User: A glutamate sits among greasy side chains on one helix of my target, a type VI secretion protein from Burkholderiaceae. I want to understand what a nanobody needs there.

Target: MEVALMRTFVAGVALFVLSQAVAAAHSASMVEQQALLKRWALSRCLGKVYADAAVKRDAEATASIYLEAGIVPADAYSAVDQLATDYANRHYTGSIDSSFGTKKCIDLFDGKPLDHLTKRLVNPPRLRR

Starting nanobody: QVQLVESGGGLVQAGGSLRLSCAASGSTVEILMMGWYRQAPGKQRELVATIIRSWITLYADSVKGRFTISRDNAKNTVYLQMNSLKPEDTAVYYCRHTSGFGGLFKYYWGQGTQVTVSS

Folding the sequences together gives this model.
């Protein structure tokens, strides 16, 4: 009885410690996946704002690398691409003769809309994991 | 509709080698990217290696110099040569083919093949 109680207590503590370790590893993985999505979004935006074909190919190749490193479901990317398109289509004005394409994409990357969207996409509700 | 058939997994001693292959059959959908992913018990699935349009290869840092990805375009087949295997490489290995463009992608996953590296 005492040995059985000790095994039950030790097993309970081991399960709790294992669940904490799995949760911590899962959270770190979600941060990495969010970073990949944000870099994907940046690369897609850069490919939209430039006209030069070589520059577009480089941005697209870069986006492909981040897509392949990611493990989020493929349907997550359409919402991210739409947000990148929205930023790329913004009209910025200033005293410098430029469309500010690079600035638009930096604003996308640093923006709360992308941060919130990508955070939601990599960490869906627990009931649907 | 694409079906992926994986082969080449198994049990191997540390320091040994395995060669995985993954052949696509069924649909003739153009495949842009082919990759290998692995999942150890209790861990997230992670990228091991990918080949993009036969001109870019990417490897996880943990496998660089030990693993080599290659593609046979005529057979629409991807290979993973795994050398100097370590117990830490023990996992289920999945192939993935990716088709699409823009933000409209579709993933095709294999069922997975077990790789077990004994110390």
């Amino acid at each position: 009885m005492e040995v059985a109680l000790m095994r039950t207590f030790v097993a309970g503590v081991a399960l709790f410690v294992l669940s904490q370790a799995v949760a911590a590893a899962h959270s770190a993985s979600m941060v990495e996946q969010q970073a990949l999505l944000k870099r994907w979004a940046l690369s897609r935006c850069l490919g939209k704002v430039y006209a030069d074909a070589a520059v577009k190919r480089d941005a697209e190749a870069t986006a492909s690398i981040y897509l392949e490193a990611g493990i989020v479901p493929a349907d997550a990317y359409s919402a991210v691409d739409q947000l990148a398109t929205d930023y790329a289509n913004r009209h910025y004005t200033g005293s410098i003769d430029s469309s500010f394409g690079t600035k638009k994409c930096i604003d996308l990357f640093d923006g709360k809309p992308l941060d919130h969207l990508t955070k939601r996409l990599v960490n869906p509700p627990r009931l649907r994991r | 509709q694409v079906q992926l058939v994986e082969s080449g997994g198994g049990l191997v001693q540390a320091g040994g080698s395995l060669r995985l292959s993954c052949a696509a059959s069924g649909s003739t959908v153009e495949i842009l990217m082919m990759g290998w992913y692995r999942q150890a018990p209790g861990k997230q699935r992670e990228l091991v290696a990918t080949i993009i349009r036969s001109w870019i290869t990417l490897y996880a840092d943990s496998v660089k110099g030990r693993f080599t990805i290659s593609r046979d375009n005529a057979k629409n087949t991807v290979y993973l040569q795994m050398n100097s295997l370590k117990p830490e490489d023990t996992a289920v290995y999945y192939c993935r083919h990716t088709s699409g463009f823009g933000g409209l992608f579709k993933y095709y996953w294999g069922q997975g093949t077990q790789v077990t590296v004994s110390s």

Advisor: The starting nanobody has no reliably predicted position on the target. Every structure and binding outcome here is computed, not measured. Numbering runs sequentially along each chain, without an antibody scheme, and each candidate is compared with the working design, the best one so far.

User: Does S99Q, in CDR3, gain or lose affinity?

Advisor: It loses predicted affinity. Glutamine offers a longer polar side chain, but neither version settles on the target, so contacts cannot explain the loss.

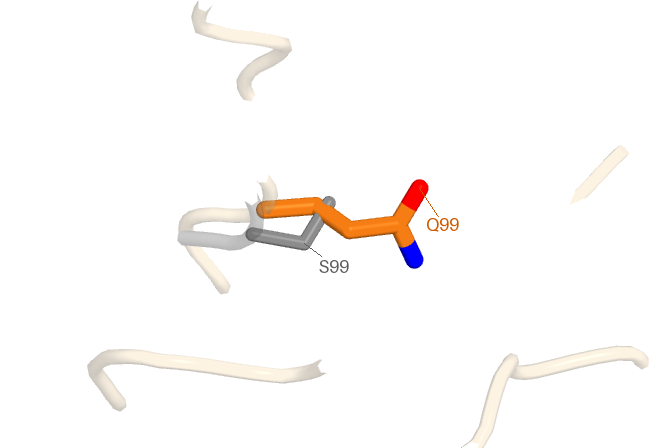
S99Q, with no target residue close enough to draw; close-ups show old side chains in gray, new ones in orange and target residues in blue. Throughout, dashed lines are the polar contacts of just the one model drawn; the discussion ignores those that don't recur across predictions.

User: Would M33L+G35K, in CDR1, bind less well?

Advisor: Yes, the prediction is weaker binding. The pair adds a branched side chain and a positive charge, and the placement remains uncertain.

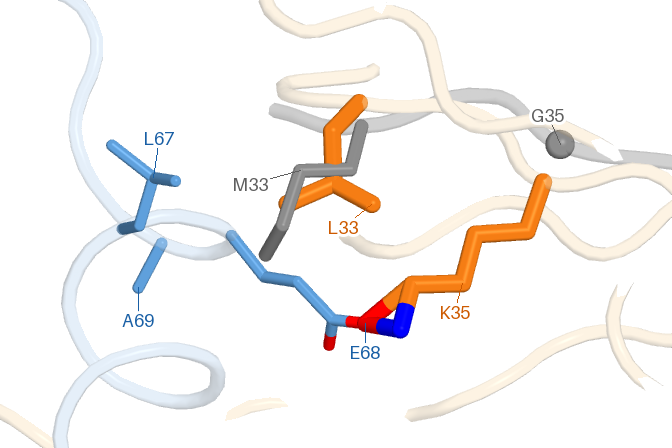
M33L+G35K near target Leu67, Glu68 and Ala69, with the old binder laid onto the new pose.

User: True or false: G103T+Y107T, in CDR3, binds less tightly.

Advisor: True, as modelled. Threonines replace a flexible glycine and an aromatic ring, and no dependable interface appears.

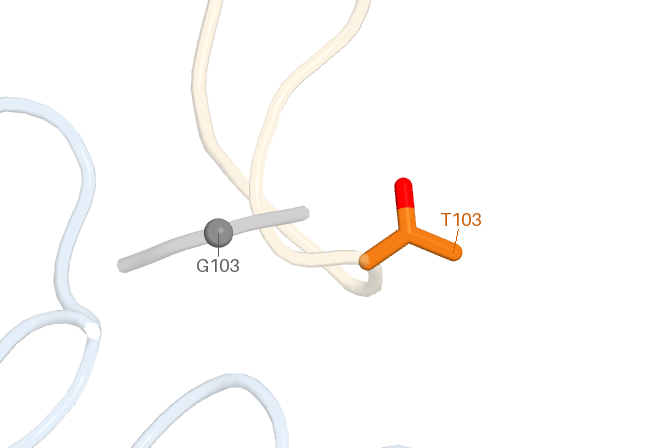
G103T, with the old binder laid onto the new pose and no target residue close enough to draw.

User: What does L58I+F105M do to binding?

Advisor: Predicted binding weakens. Both positions, in CDR2 and CDR3 respectively, stay hydrophobic, but there are no trustworthy contacts to interpret.

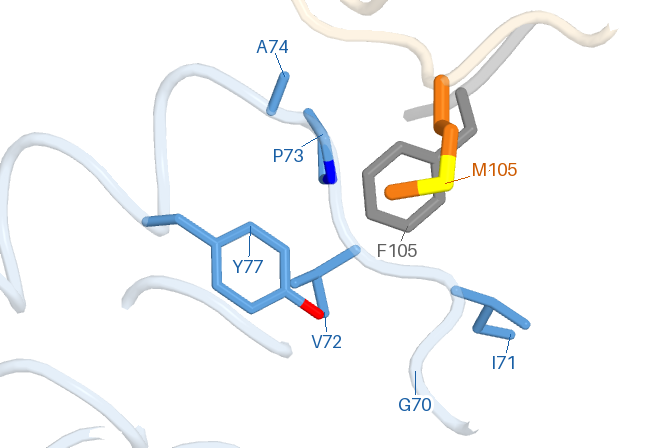
F105M near target Gly70 through Ala74 and Tyr77, with the old binder laid onto the new pose.

User: Is T50F, in CDR2, a gain or a loss?

Advisor: A computed loss. A bulky ring replaces a small hydroxyl-bearing side chain, and the nanobody still lacks a clear position.

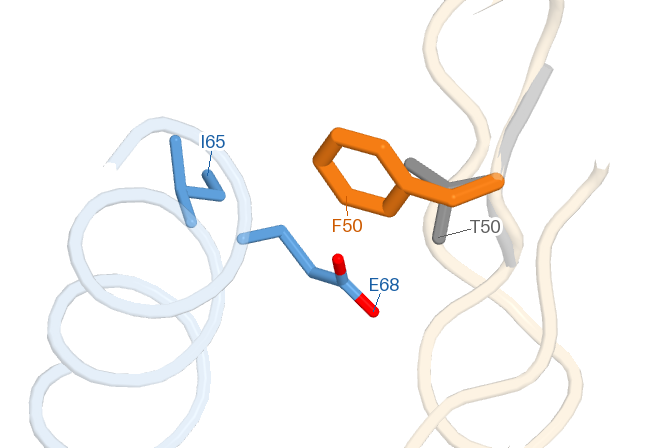
T50F near target Ile65 and Glu68, with the old binder laid onto the new pose.

User: Would G35D+L58V bind less well?

Advisor: Yes, that is the prediction. CDR1 acquires a negative charge and CDR2 a shorter side chain, without producing a convincing complex.

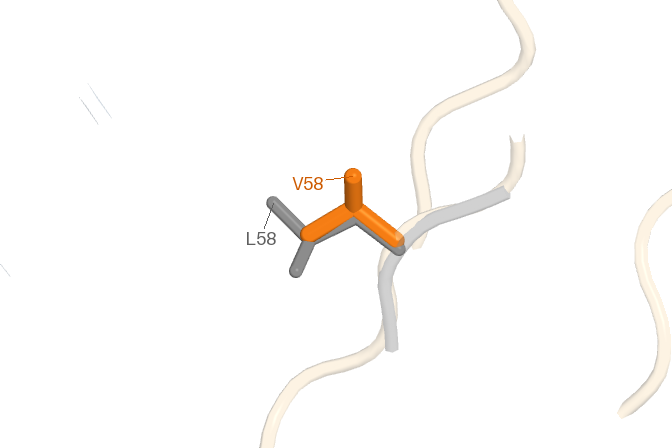
L58V, with the old binder laid onto the new pose and no target residue close enough to draw.

User: True or false: R96G+Y107R binds less tightly.

Advisor: True in the model. This effectively moves an arginine along CDR3 at the cost of a ring, and the docking stays unresolved.

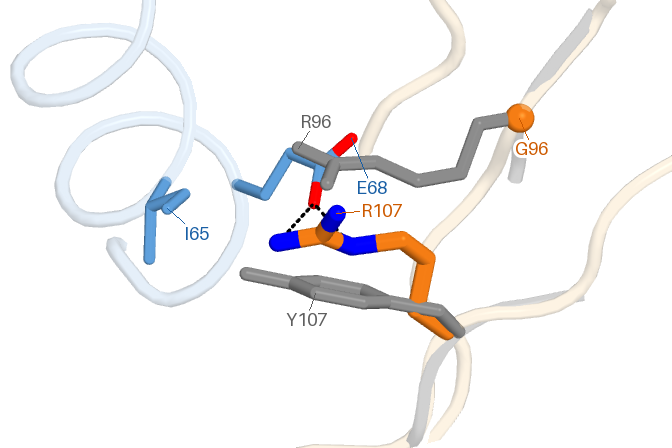
R96G+Y107R near target Ile65 and Glu68, with the old binder laid onto the new pose.

User: What follows from G35Y+G103K?

Advisor: Binding is expected to weaken. Two glycines give way to large side chains, but with no reliable placement the cause is unclear.

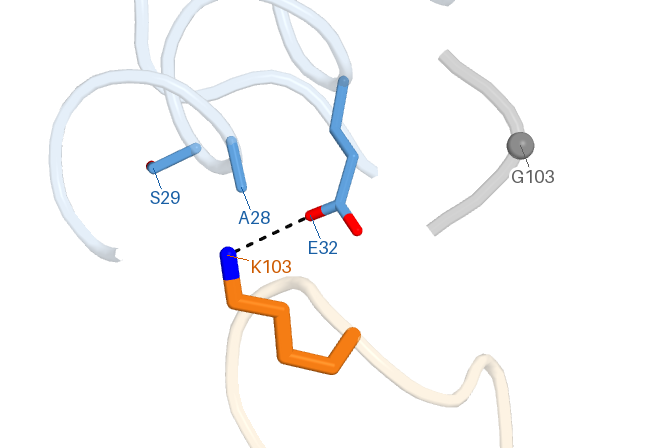
G103K near target Ala28, Ser29 and Glu32, with the old binder laid onto the new pose.

User: Does M34S+Y107F gain or lose affinity?

Advisor: It gains a great deal of predicted affinity and becomes the working design. The nanobody now docks convincingly. Its Phe107 rests against target Leu67, Ala74 and Tyr77, while Ser34 in CDR1 only grazes target Glu68. Dropping tyrosine's hydroxyl may suit that hydrophobic patch, and shrinking the methionine may make room, but neither change can take the credit alone.

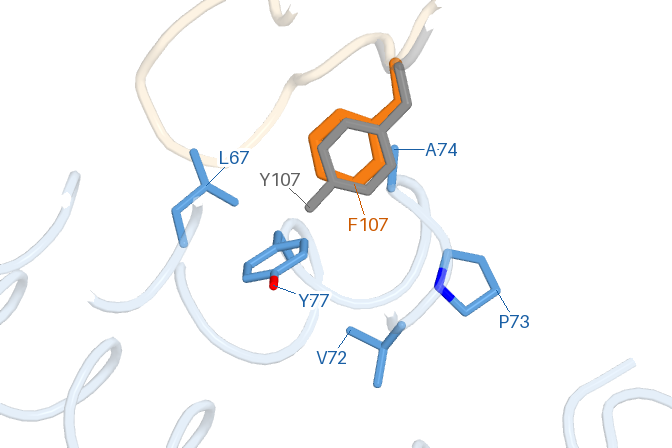
Y107F with target Leu67, Val72, Pro73, Ala74 and Tyr77.

User: Would T98V+F107M, in CDR3, bind less well?

Advisor: Yes, far less well by prediction, and the defined placement disappears. The nanobody's Thr98 hydrogen-bonds to target Glu68, which valine's side chain cannot do, and methionine lacks the flat ring lying on Leu67, Ala74 and Tyr77. Either loss could be responsible.

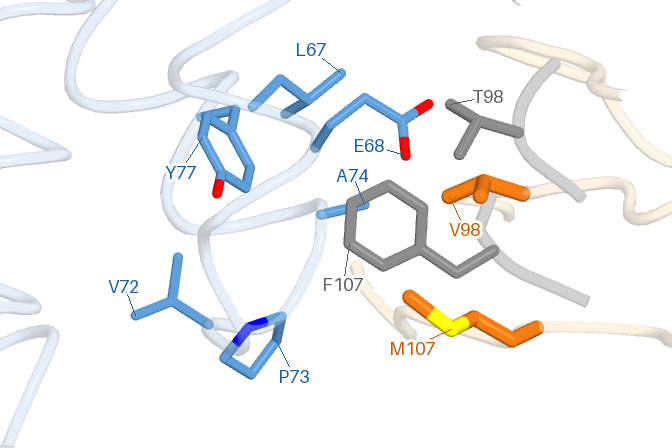
T98V+F107M with target Leu67, Glu68, Val72, Pro73, Ala74 and Tyr77.

User: True or false: S99Q, on the present working design, binds less tightly.

Advisor: False; it is predicted to bind more tightly, and it is kept. Neither serine nor glutamine makes lasting contact with the target, so the interface offers no explanation. The same change hurts the starting nanobody, which shows how much context matters.

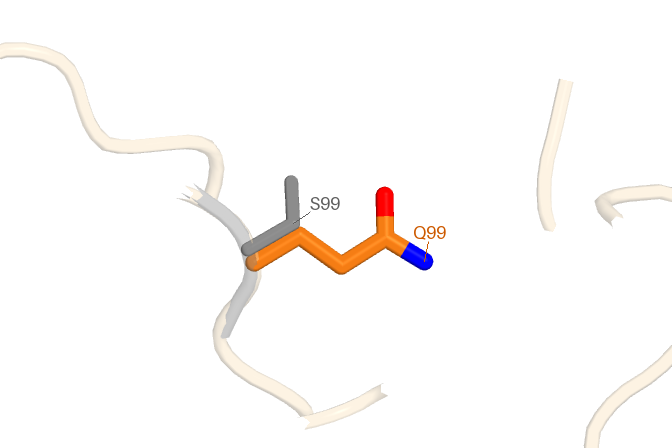
S99Q, with no target residue close enough to draw.

User: What is the consequence of F105H+F107K?

Advisor: Computed binding becomes much weaker, and the docking turns uncertain. In the working design, Phe105 nestles against target Trp40, Leu67 and Tyr77, sharing the last two with Phe107. A polar ring and a charged chain probably fit this greasy surface poorly.

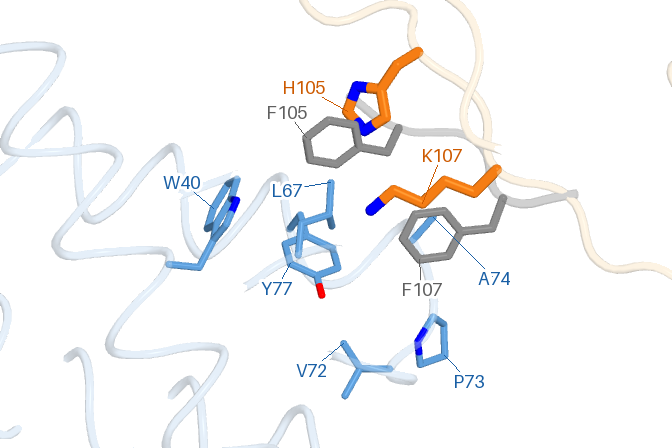
F105H+F107K laid onto the earlier design's pose, with target Trp40, Leu67, Val72, Pro73, Ala74 and Tyr77.

User: Does T50S raise or lower affinity?

Advisor: It raises predicted affinity and joins the working design. Like threonine, serine touches target Glu68 and hydrogen-bonds to it. The new contacts lie elsewhere in CDR2: Arg53 forms a salt bridge with target Glu60, Trp55 leans on that same residue, and Ile56 meets target Ile65. Removing a methyl group may let the loop sit closer.

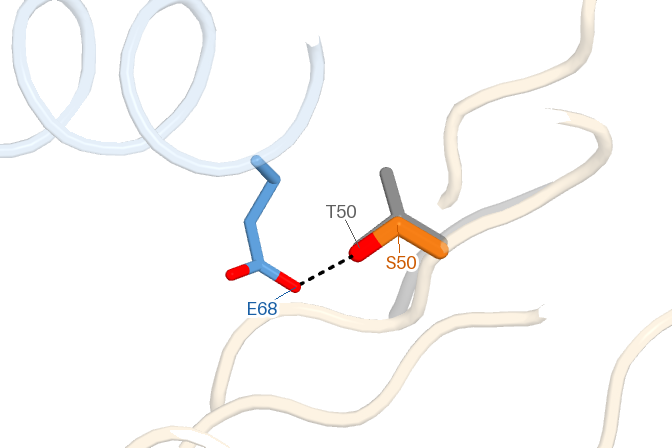
T50S with target Glu68.

User: Would L58I by itself bind less well?

Advisor: No, about as well in the model, so the working design stays. Either isomer covers target Ile65. The bridge from the nanobody's Arg53 to target Glu60 disappears without evident cost.

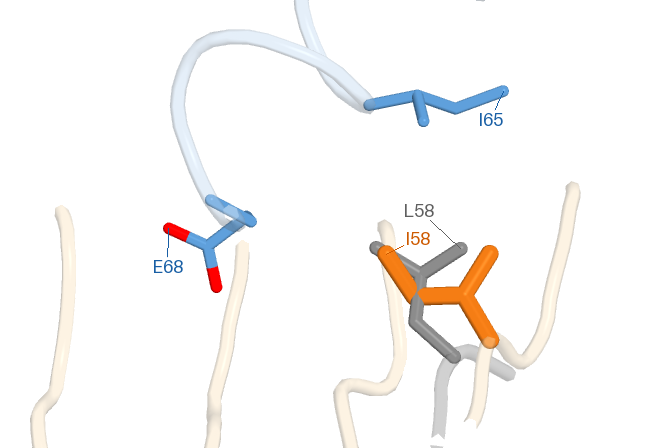
L58I with target Ile65 and Glu68.

User: True or false: R96T binds less tightly.

Advisor: True; predicted binding is far weaker, with no dependable placement left. Arg96, in CDR3, forms a salt bridge with target Glu68 and hydrogen-bonds to the backbone of Leu67 and Gly70. Threonine has neither the charge nor the reach, and this lone change suggests that the arginine anchors the interface.

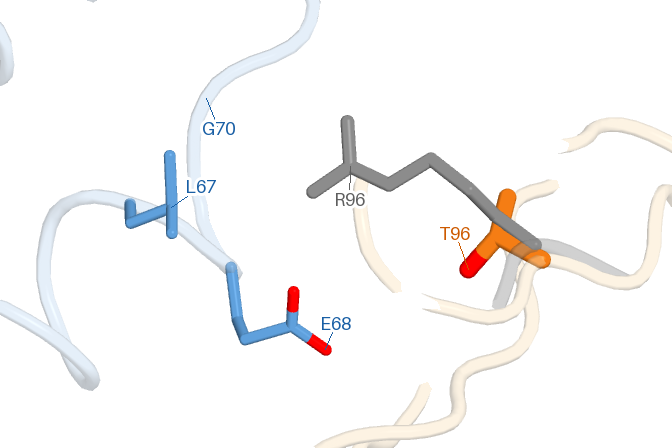
R96T laid onto the earlier design's pose, with target Leu67, Glu68 and Gly70.

User: How does G103S+F105K affect binding?

Advisor: Modelled binding becomes much weaker. The nanobody's Gly103 makes a backbone-to-backbone hydrogen bond with target Ser78, whereas serine touches Asp81 instead. Lys105 keeps target Leu67 but loses Trp40 and Tyr77, and Arg53 and Trp55 in CDR2 let go of target Glu60. Glycine's flexibility and phenylalanine's ring may both matter, though this pair cannot separate them.

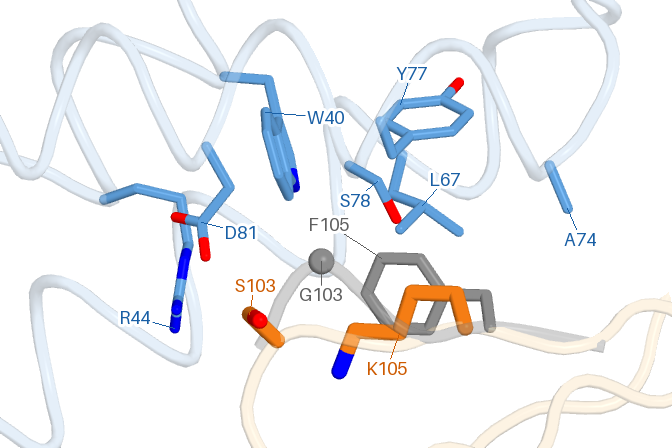
G103S+F105K with target Trp40, Arg44, Leu67, Ala74, Tyr77, Ser78 and Asp81.

User: Does I56L+L58Y gain or lose affinity?

Advisor: It loses predicted affinity. Tyr58 still covers target Ile65, but Leu56 leaves that residue and merely brushes Ala61. The nanobody's Ser50 loses its hydrogen bond to Glu68, and its Ile52 parts from Ile65 and Glu68. Although framework Tyr37 gains contact with Glu68, the new shapes seem to unseat CDR2.

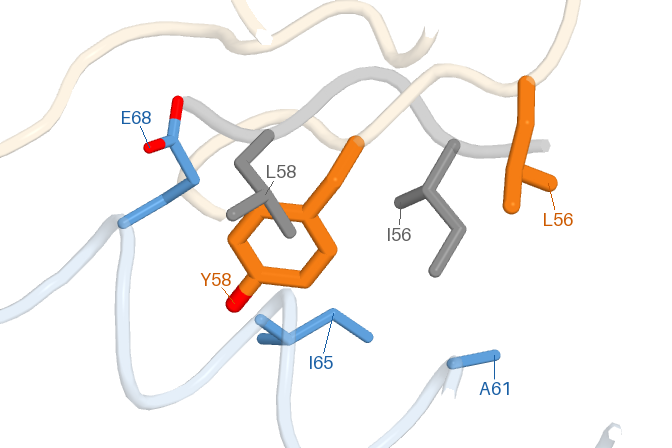
I56L+L58Y with target Ala61, Ile65 and Glu68.

User: Would M33G+L58I bind less well?

Advisor: No, it is predicted to bind better, and both changes are kept. The nanobody's Met33 lies against target Leu67 and Glu68, while glycine hardly reaches Glu68. Ile58 stays on Ile65. Arg53 loses its bridge to target Glu60, and Trp55 leaves Glu60 and Ala61. Since L58I alone is about neutral, M33G probably drives the gain. Lost contacts do not explain it, though relief of crowding might.

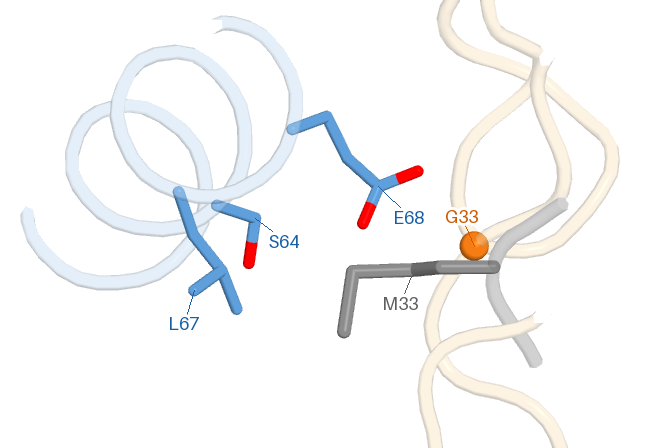
M33G with target Ser64, Leu67 and Glu68.

User: Which design is best overall?

Advisor: This last candidate, carrying M33G+M34S+T50S+L58I+S99Q+Y107F. It has a confidently modelled interface and is predicted to bind far better than the start.

Final nanobody: QVQLVESGGGLVQAGGSLRLSCAASGSTVEILGSGWYRQAPGKQRELVASIIRSWITIYADSVKGRFTISRDNAKNTVYLQMNSLKPEDTAVYYCRHTQGFGGLFKFYWGQGTQVTVSS

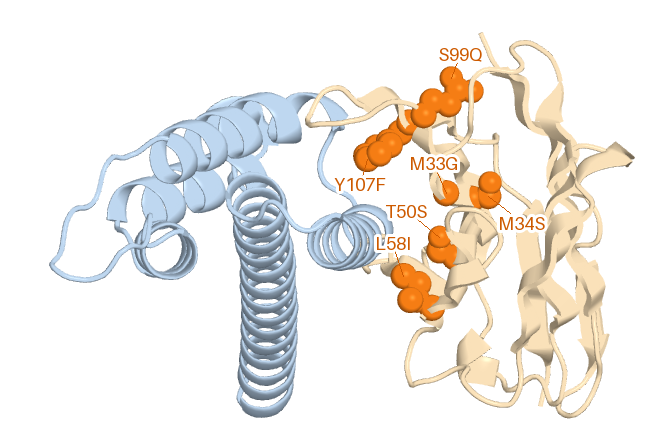
The final complex, with the target pale blue, the binder pale orange and side chains that differ from the start as orange spheres.

User: So what does this target want from a binder?

Advisor: The predictions favor polar partners around target Glu68, with hydrophobic contacts on either side. The nanobody's Arg96 supplies a long, positive side chain that also reaches the target backbone. Ser50 and Thr98 offer small hydroxyl groups, and Tyr37 bonds to the glutamate's backbone.

On one side, Phe105 and Phe107 cover target Trp40, Leu67, Ala74 and Tyr77, while Gly103 pairs with the backbone of Ser78. On the other, the nanobody's Ile52, Ile56 and Ile58 gather around target Ile65, with leucine also acceptable at 58. Framework Tyr37, Gln44 and Arg45 contact target Ile71, and Leu47 meets Ala69, though no candidate tests these.

The predictions also favor small residues at nanobody positions 33, 34 and 50, while contacts with target Glu60 look dispensable. They argue most directly against replacing Arg96 with something short and neutral. From paired changes, they also warn against polar or charged replacements for the two phenylalanines, removing the Thr98 hydroxyl, adding a side chain at 103, and reshaping 56 while enlarging 58.